A lone histidine stood out at this site, on a surface otherwise made up of aspartates and glutamates, small and polar residues, and a few isoleucines. The target was the group-specific protein from Bacillus, and its partner was a minibinder of 76 residues. All the structures and outcomes described here were computed predictions, and none was checked by experiment.

Target sequence: MMNLKKEFNKQAFLEKNGEFSKNKLKDFLISEIEEDTLEDTIIFLKCEIGKENERLKEDLYHGDKYDGIILDGNQYLIKKEGKQAIIIDAISEEHSKETKFTRFELPIDTLLYIIINKDKILEEL

Starting binder: GRFLTAEEREKDLELARERIERALRRGRPIVTFPYPISEDEYRLIRIPIDREKGVTVEEIQRERERKAEEIERELQ

Backbone model:
């Protein structure tokens, strides 16, 4: 049997984003990703650029603080930029002067792998 | 918080209600509120939403208030 794997490289992720991003990724998964919201998040991440509004209109971010193609959330926003996803802790950005530790980014394909394998990833973090 | 005027408190309640209603409509697993402690510091109030039990806006507001009281006790 051929074994096709996608992997999350934790060390590379932390080197790029900083050590704080470990807890932010964990928090994002716990607070934003569940059965009902997982499907919409997958649709958003897989959707061709510019087609998101047709499927997810009410779930997209419509405010004026952030620009771009953004999936709205309770605390965390997901912005698509090219092949990258940028995760934004919008509550922290609104209520804190310190914004240095409020965002992390990773490839869209990596984020897809992470949210589909949420329970396994939470154990490894 | 404890430093809000009556008008600010009413506005805060209205915004909290809107956030709760949106979370319920969208099936979110948790609703999260900032709870300001000072000009530059805040805590998070997080309330799990049990979709199988049909949680109401009012129940979530009461839980938010309980957690706010707990935060205030911890600060003393």

At each step, a script made one or more substitutions in the incumbent, the best design so far, and the variant was compared with it. The starting binder could not be placed on the target with confidence.

## Step 1: Positions 32 and 46

Edited by Thr32Asn/Arg46Ser, in its first and second strands, the binder was predicted to bind less strongly. Neither design had a reliable pose, so contacts could not explain the loss. Threonine generally suits a strand better than asparagine, but the substitutions were not tested separately. Both were discarded.

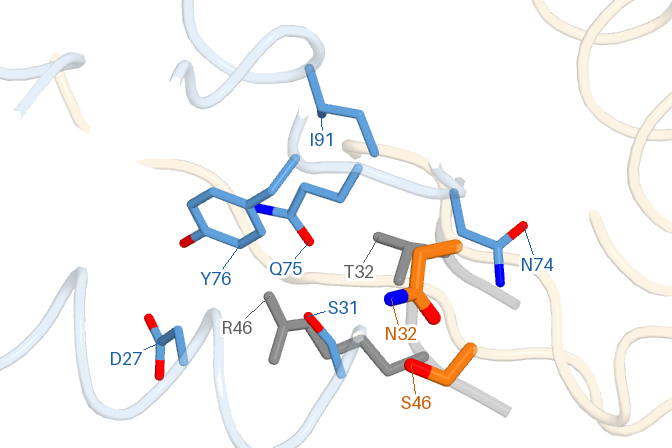
Thr32Asn/Arg46Ser is shown with target Asp27, Ser31, Asn74 and Gln75, with old side chains in gray, new ones in orange and target residues in blue. Here and below, any dashes link polar atoms that lie close in one sampled model; the text counts only contacts that most of the models share.

## Step 2: Positions 19, 32 and 46

Predicted affinity went down for Arg19His/Thr32Tyr/Arg46Ala, which altered the first helix and both strands. The pose remained uncertain. Removing two arginines may have weakened the attraction to an acidic surface, though no contacts were available to support that inference.

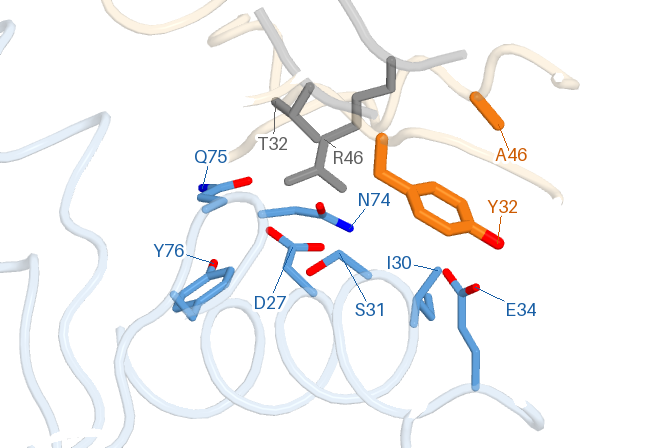
Thr32Tyr and Arg46Ala are shown with target Asp27, Ser31, Asn74 and Gln75.

## Step 3: Position 38

Ser38Asp, in the first strand, left the binder on par with the incumbent in modelled binding. The added carboxylate brought no defined pose, and the starting design was retained.

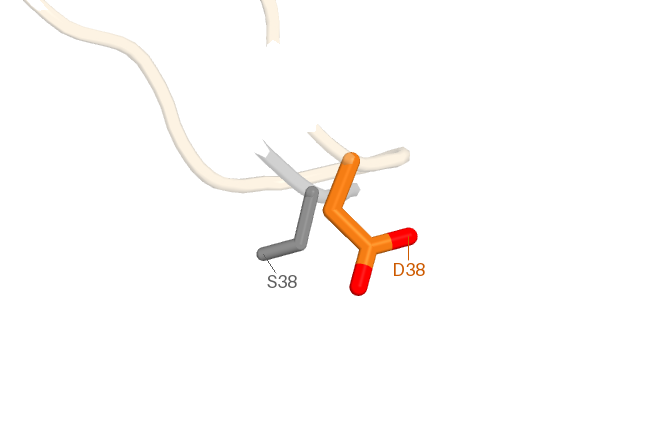
Ser38Asp is shown with no target residue near enough to draw.

## Step 4: Position 30

With Ile30Gln in its first strand, the binder was expected to bind less strongly. There was still no trustworthy interface to inspect. A branched hydrocarbon had given way to a flexible amide, possibly at a cost in strand stability or nonpolar packing.

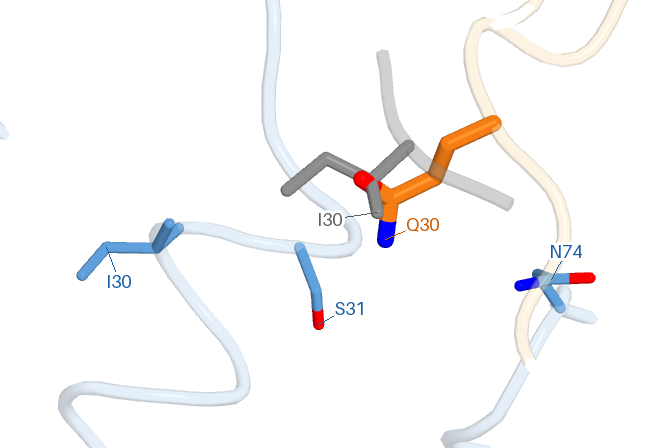
Binder Ile30Gln is shown with the target's Ile30, Ser31 and Asn74.

## Step 5: Positions 40 and 46

Computed affinity rose for Asp40Gly/Arg46Lys, which became the incumbent. A confident pose emerged, in which Lys46 of the second strand formed a salt bridge with target Asp27 and hydrogen bonds with target Ser31 and Gln75. Gly40, in the binder loop between the strands, only grazed target His95.

An ammonium group suits such a cluster of oxygen atoms, while glycine removes a negative charge and lets a loop turn more freely. Either could have contributed to the gain.

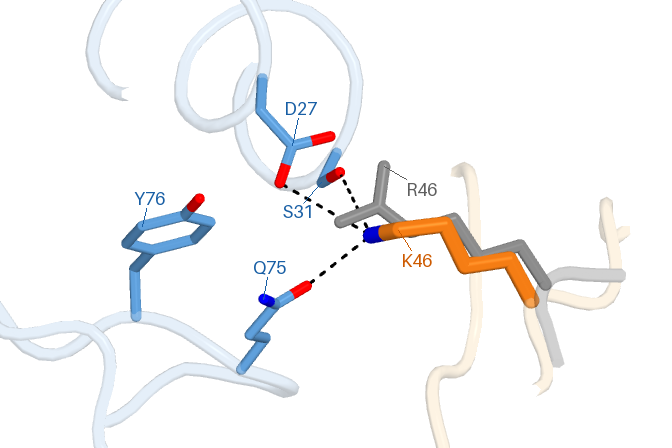
Arg46Lys is shown with target Asp27, Ser31, Gln75 and Tyr76.

## Step 6: Positions 27 and 34

Gly27Lys/Pro34Met made the binder far inferior to the incumbent in predicted binding. The loop residue Gly27 had lightly touched target Asp36 and Thr37, and Pro34, in the first strand, had rested against target Ile91 and His95. The variant could no longer be placed reliably, despite putting lysine near an aspartate. The loss of glycine's backbone freedom or of proline's compact fit may have been responsible.

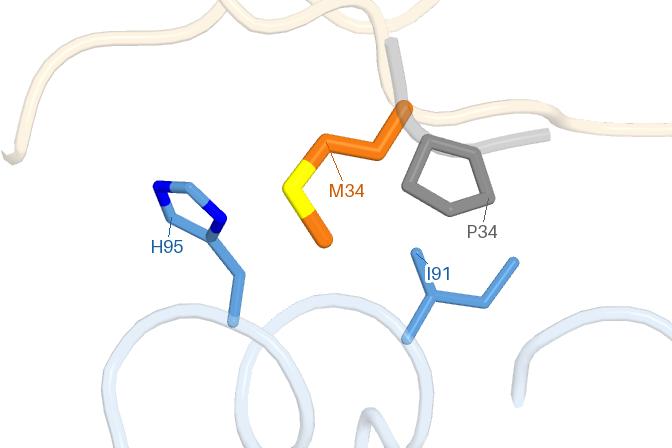
Pro34Met is shown with target Ile91 and His95.

## Step 7: Positions 26 and 28

Carrying Arg26Lys/Arg28Pro, the binder was predicted to hold the target less strongly. Arg26, in the first helix, had paired with target Asp59, while Arg28, in the following loop, had paired with target Glu32 and lain against Thr37. Both had hydrogen-bonded to the backbone of target Asp72. The new pose was uncertain. Proline, which restricts the backbone and donates no hydrogen bond, seemed the likelier cause, although it was not tested alone.

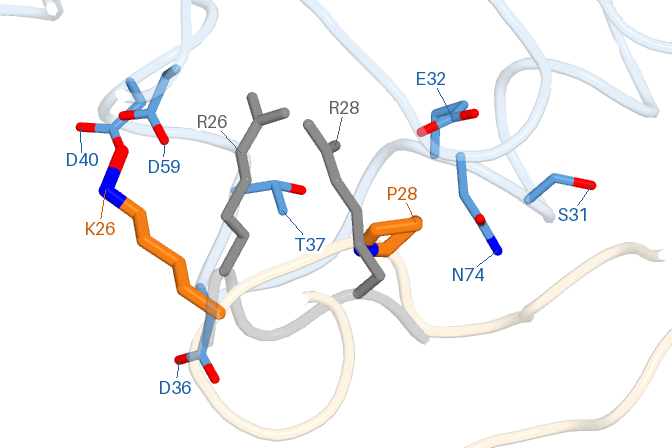
Arg26Lys/Arg28Pro is shown with target Glu32, Thr37 and Asp59.

## Step 8: Positions 22 and 42

Predicted affinity fell sharply for Arg22Met/Tyr42Lys. Arg22, in the first helix, had formed a salt bridge with target Asp72. Tyr42, in the second strand, had hydrogen-bonded to target Ser92 and packed against it, His95 and Ser96. Methionine could not replace the charge, nor lysine the flat ring, and either loss might explain why no dependable pose remained.

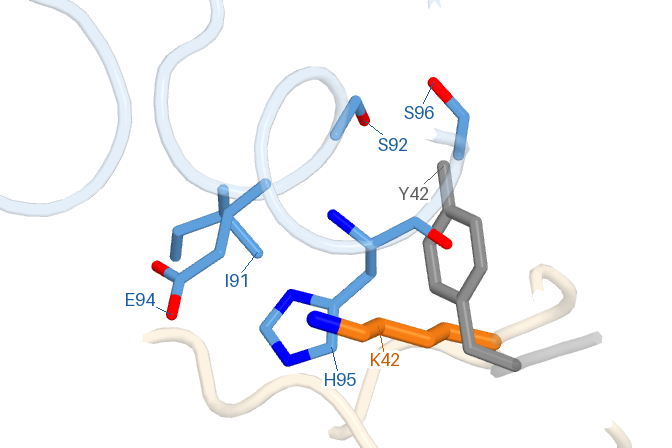
Tyr42Lys is shown laid onto the earlier design's pose, with target Ser92, His95 and Ser96.

## Step 9: Positions 28 and 34

In modelled binding, Arg28His/Pro34Gln was on par with the incumbent. His28 replaced the salt bridge to target Glu32 with a hydrogen bond and lay against target Thr37, Gly73 and Asn74. Gln34 kept the packing against target His95 and hydrogen-bonded to it and to the backbone of Ile91.

Elsewhere, binder Arg19 traded its hydrogen bond to the target's Asn74 backbone for a salt bridge with Glu94. Binder Thr32 and Tyr42 lost their packing against target Ile91 and Ser96, respectively. Gains and losses apparently balanced, and the pair was not adopted.

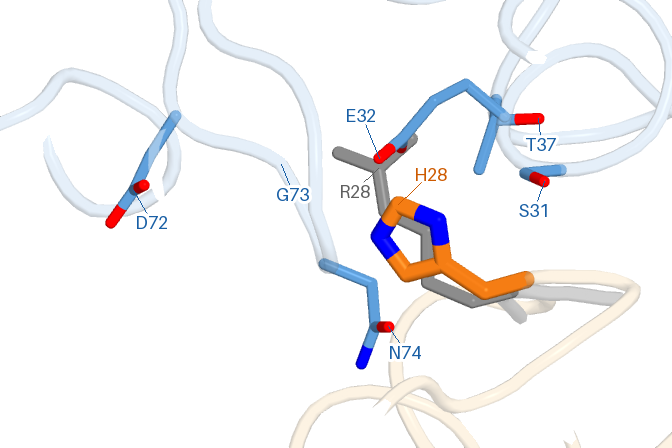
Arg28His is shown with target Glu32, Thr37, Gly73 and Asn74.

## Step 10: Position 39

With Glu39Pro in the loop between its strands, the binder was expected to bind about as strongly. Glutamate had only brushed target Lys97, and proline made no lasting contact, so little seemed to depend on this side chain. The incumbent stood.

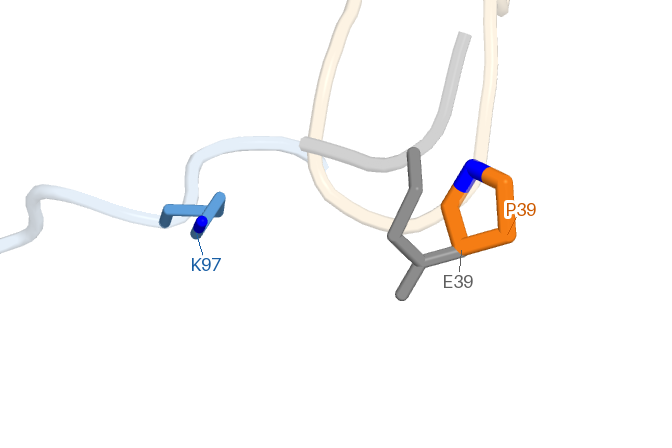
Glu39Pro is shown with target Lys97.

## Step 11: Position 34

Computed affinity dropped steeply for Pro34Val. The proline ring had fitted against target Ile91 and His95, whereas the valine variant had no well-defined pose. A nonpolar side chain of similar size was evidently insufficient. Proline's shape or backbone constraint probably mattered, and the glutamine of step 9 may have compensated through hydrogen bonds that valine and methionine could not offer.

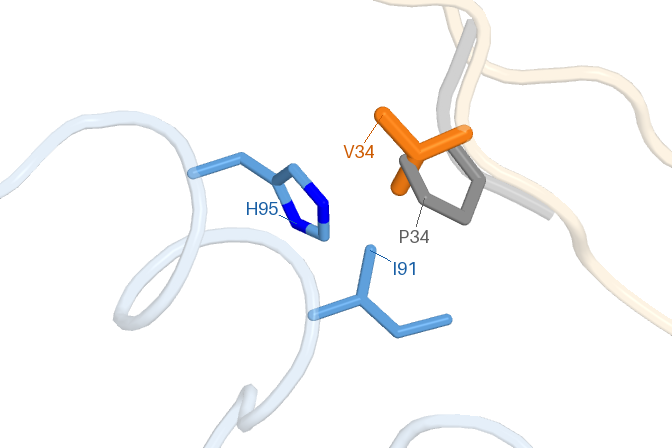
Pro34Val is shown with target Ile91 and His95.

## Step 12: Position 36

Pro36Ala, further along the first strand, left predicted binding level with the incumbent's and was not kept. This proline had made only glancing contact with target His95, and alanine made none that persisted. Unlike the ring at position 34, it appeared dispensable.

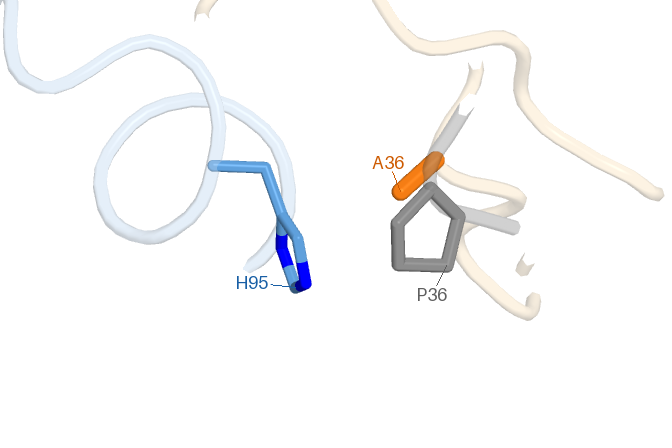
Pro36Ala is shown with target His95.

## Step 13: Positions 29 and 46

Edited by Pro29Ser/Lys46Asn, the binder was predicted to bind about as strongly as before. The loop residue Pro29 had nestled against target Ser31, Glu32 and Glu34, and serine instead hydrogen-bonded to Glu34. Asn46 kept none of lysine's bonds to target Asp27, Ser31 and Gln75.

Other contacts shifted. Binder Arg28 exchanged the target's Asp72 backbone for a salt bridge with Glu34, and binder Ile30 exchanged packing against target Ser31 for a backbone hydrogen bond to Asn74. Binder Val31 left target Asn74, while Tyr42 reached target Ile91. These adjustments may have offset the loss of lysine. The incumbent was retained.

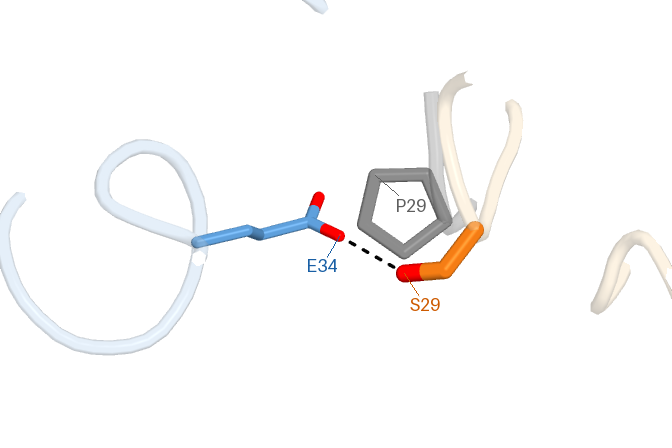
Pro29Ser is shown with target Glu34, the old binder laid onto the new pose.

## Step 14: Positions 22, 26 and 38

Predicted affinity went up for Arg22Pro/Arg26Lys/Ser38Gly, and all three substitutions were carried forward. Pro22 gave up arginine's salt bridge with target Asp72 and had no stable partner. Lys26 preserved the salt bridge with target Asp59 and hydrogen-bonded to the backbone of Glu58 instead of Asp72. Position 38 stayed clear of the target, and binder Arg25 lost its salt bridge with target Glu58.

These contacts did not account for the gain. Proline in a helix and glycine in a strand usually cost stability, but here they may have allowed a useful change of shape.

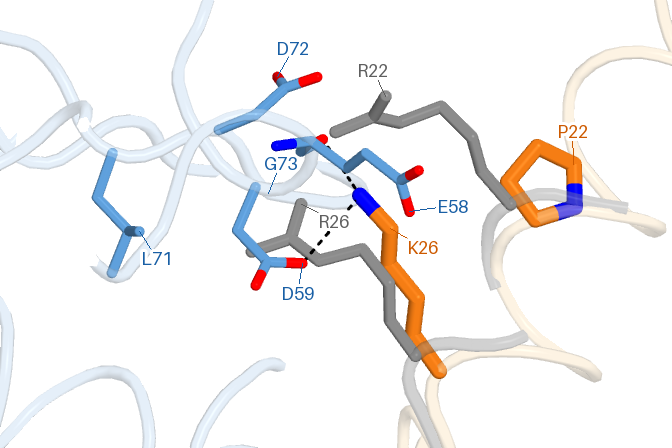
Arg22Pro and Arg26Lys are shown with target Glu58, Asp59 and Asp72.

## Step 15: Positions 7, 28 and 30

Glu7Ala/Arg28Ala/Ile30Phe made the binder far inferior in computed binding. Glu7, in the first helix, had made no regular contact. Arg28 had paired with target Glu32 and lain against Thr37 and Gly73, and binder Ile30 had packed against the target's Ile30 and Ser31. The variant lacked a credible pose. Removing the partner of Glu32 or crowding the isoleucine's place with a ring could each have done the damage.

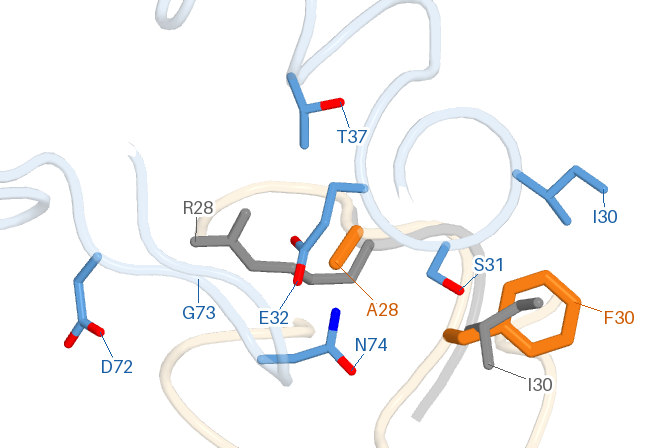
Binder Arg28Ala and Ile30Phe are shown with target Ile30, Ser31, Glu32 and Thr37.

## Step 16: Positions 29 and 51

With the loop substitutions Pro29Tyr/Arg51Asn, the binder was expected to bind much less strongly. It adopted a different pose, with Tyr29 against target Ile91 instead of proline's partners Ser31, Glu32 and Glu34. Arg51 had only skimmed target Asp36, and Asn51 found no consistent partner. Tyrosine was perhaps too bulky for a place that had accepted proline and serine.

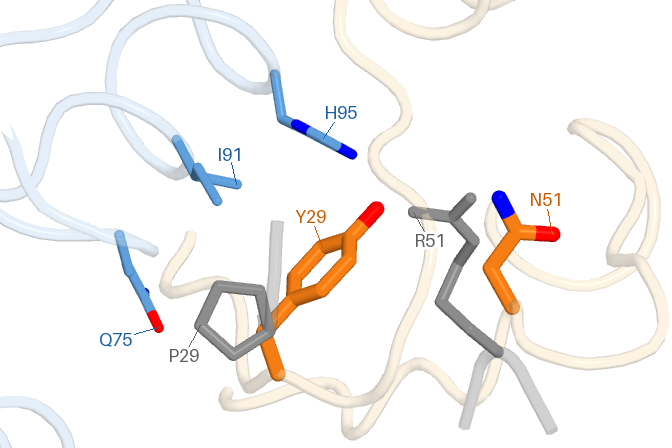
Pro29Tyr/Arg51Asn is shown with target Gln75, Ile91 and His95, the old binder laid onto the new pose.

## Step 17: Position 22

Modelled affinity fell greatly for Pro22Phe. Where proline had stood apart from the target, phenylalanine packed against target Gly73. However, binder Arg28 lost its own contact with Gly73, and Lys26 lost its hydrogen bond to the target's Glu58 backbone. The ring may have gained its contact by displacing its neighbours, or the helix may have changed shape without proline.

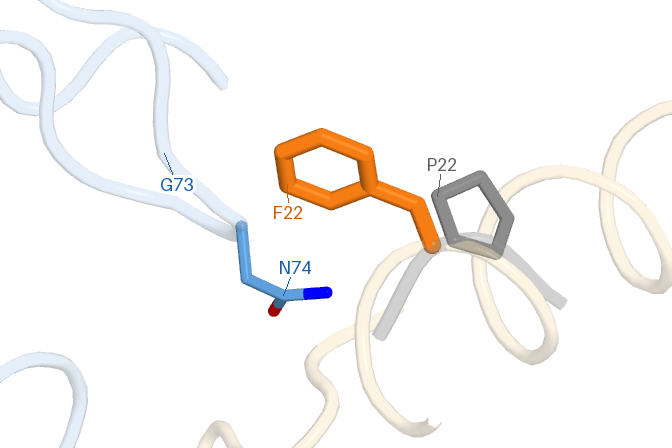
Pro22Phe is shown with target Gly73 and Asn74.

## Step 18: Position 28

In predicted binding, Arg28Asn made the binder far superior to the incumbent, and it was adopted. Arginine's salt bridge with target Glu32 and its packing against Thr37 and Gly73 gave way to a hydrogen bond with Glu32. Binder Lys26 also lost its bonds to target Glu58 and Asp59.

The contacts alone did not explain so large a gain. A short amide may have satisfied Glu32 with less crowding and less flexibility to surrender, and asparagine often suits a tight loop.

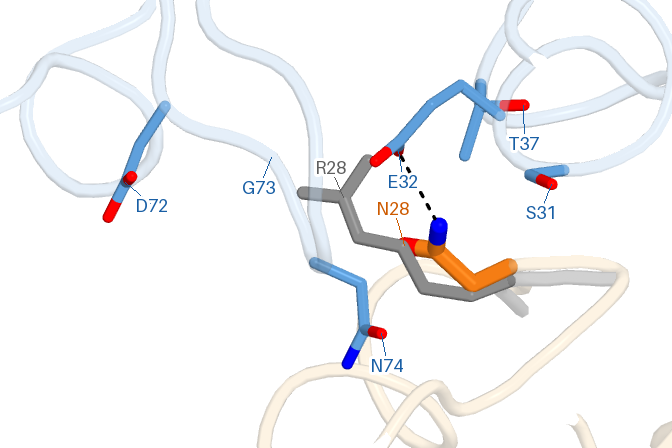
Arg28Asn is shown with target Glu32, Thr37 and Gly73.

## The resulting design

The best design was that of step 18, which carried Arg22Pro/Arg26Lys/Arg28Asn/Ser38Gly/Asp40Gly/Arg46Lys. It was predicted to bind far better than the start, through a confidently modelled interface.

Final binder: GRFLTAEEREKDLELARERIEPALRKGNPIVTFPYPIGEGEYRLIKIPIDREKGVTVEEIQRERERKAEEIERELQ

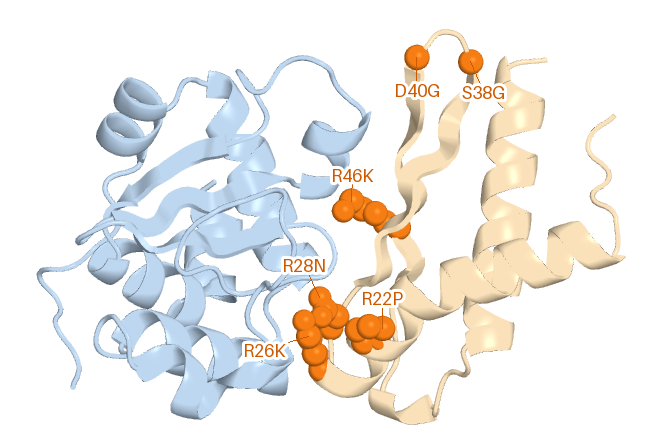
The whole final complex is shown with the target in pale blue, the binder in pale orange and the side chains that differ from the start as orange spheres.

The predictions favored a closely fitted centre supplied by the binder's strands. Binder Ile30 lay against target Ile30 and Ser31, and Thr32 hydrogen-bonded to target Asn74 and Gln75 while touching Ile91. The compact ring of Pro34 met target Ile91 and His95, and the aromatic Tyr42 met Ser92 and His95. In the adjoining binder loop, they favored a short hydrogen-bond donor at position 28 for target Glu32, the clearest gain from a single substitution, and a small residue at 29.

Around this centre, the favored design set basic side chains against the target's acids: Arg25 against Glu58 and Asp59, Lys46 against Asp27, and Arg51 against Asp36. Binder Arg19 engaged target Ile91 and the Asn74 backbone. Individual salt bridges could be spared, however, and Lys46 was replaceable in one combination.

The predictions disfavored glutamine at binder position 30, valine at 34 and phenylalanine at 22. Less certainly, because other substitutions accompanied them, they disfavored aromatic rings at 29 and 30, alanine or proline at 28, and the replacement of Thr32 or Tyr42. On the whole, they favored side chains that fitted their places over those that merely added contacts.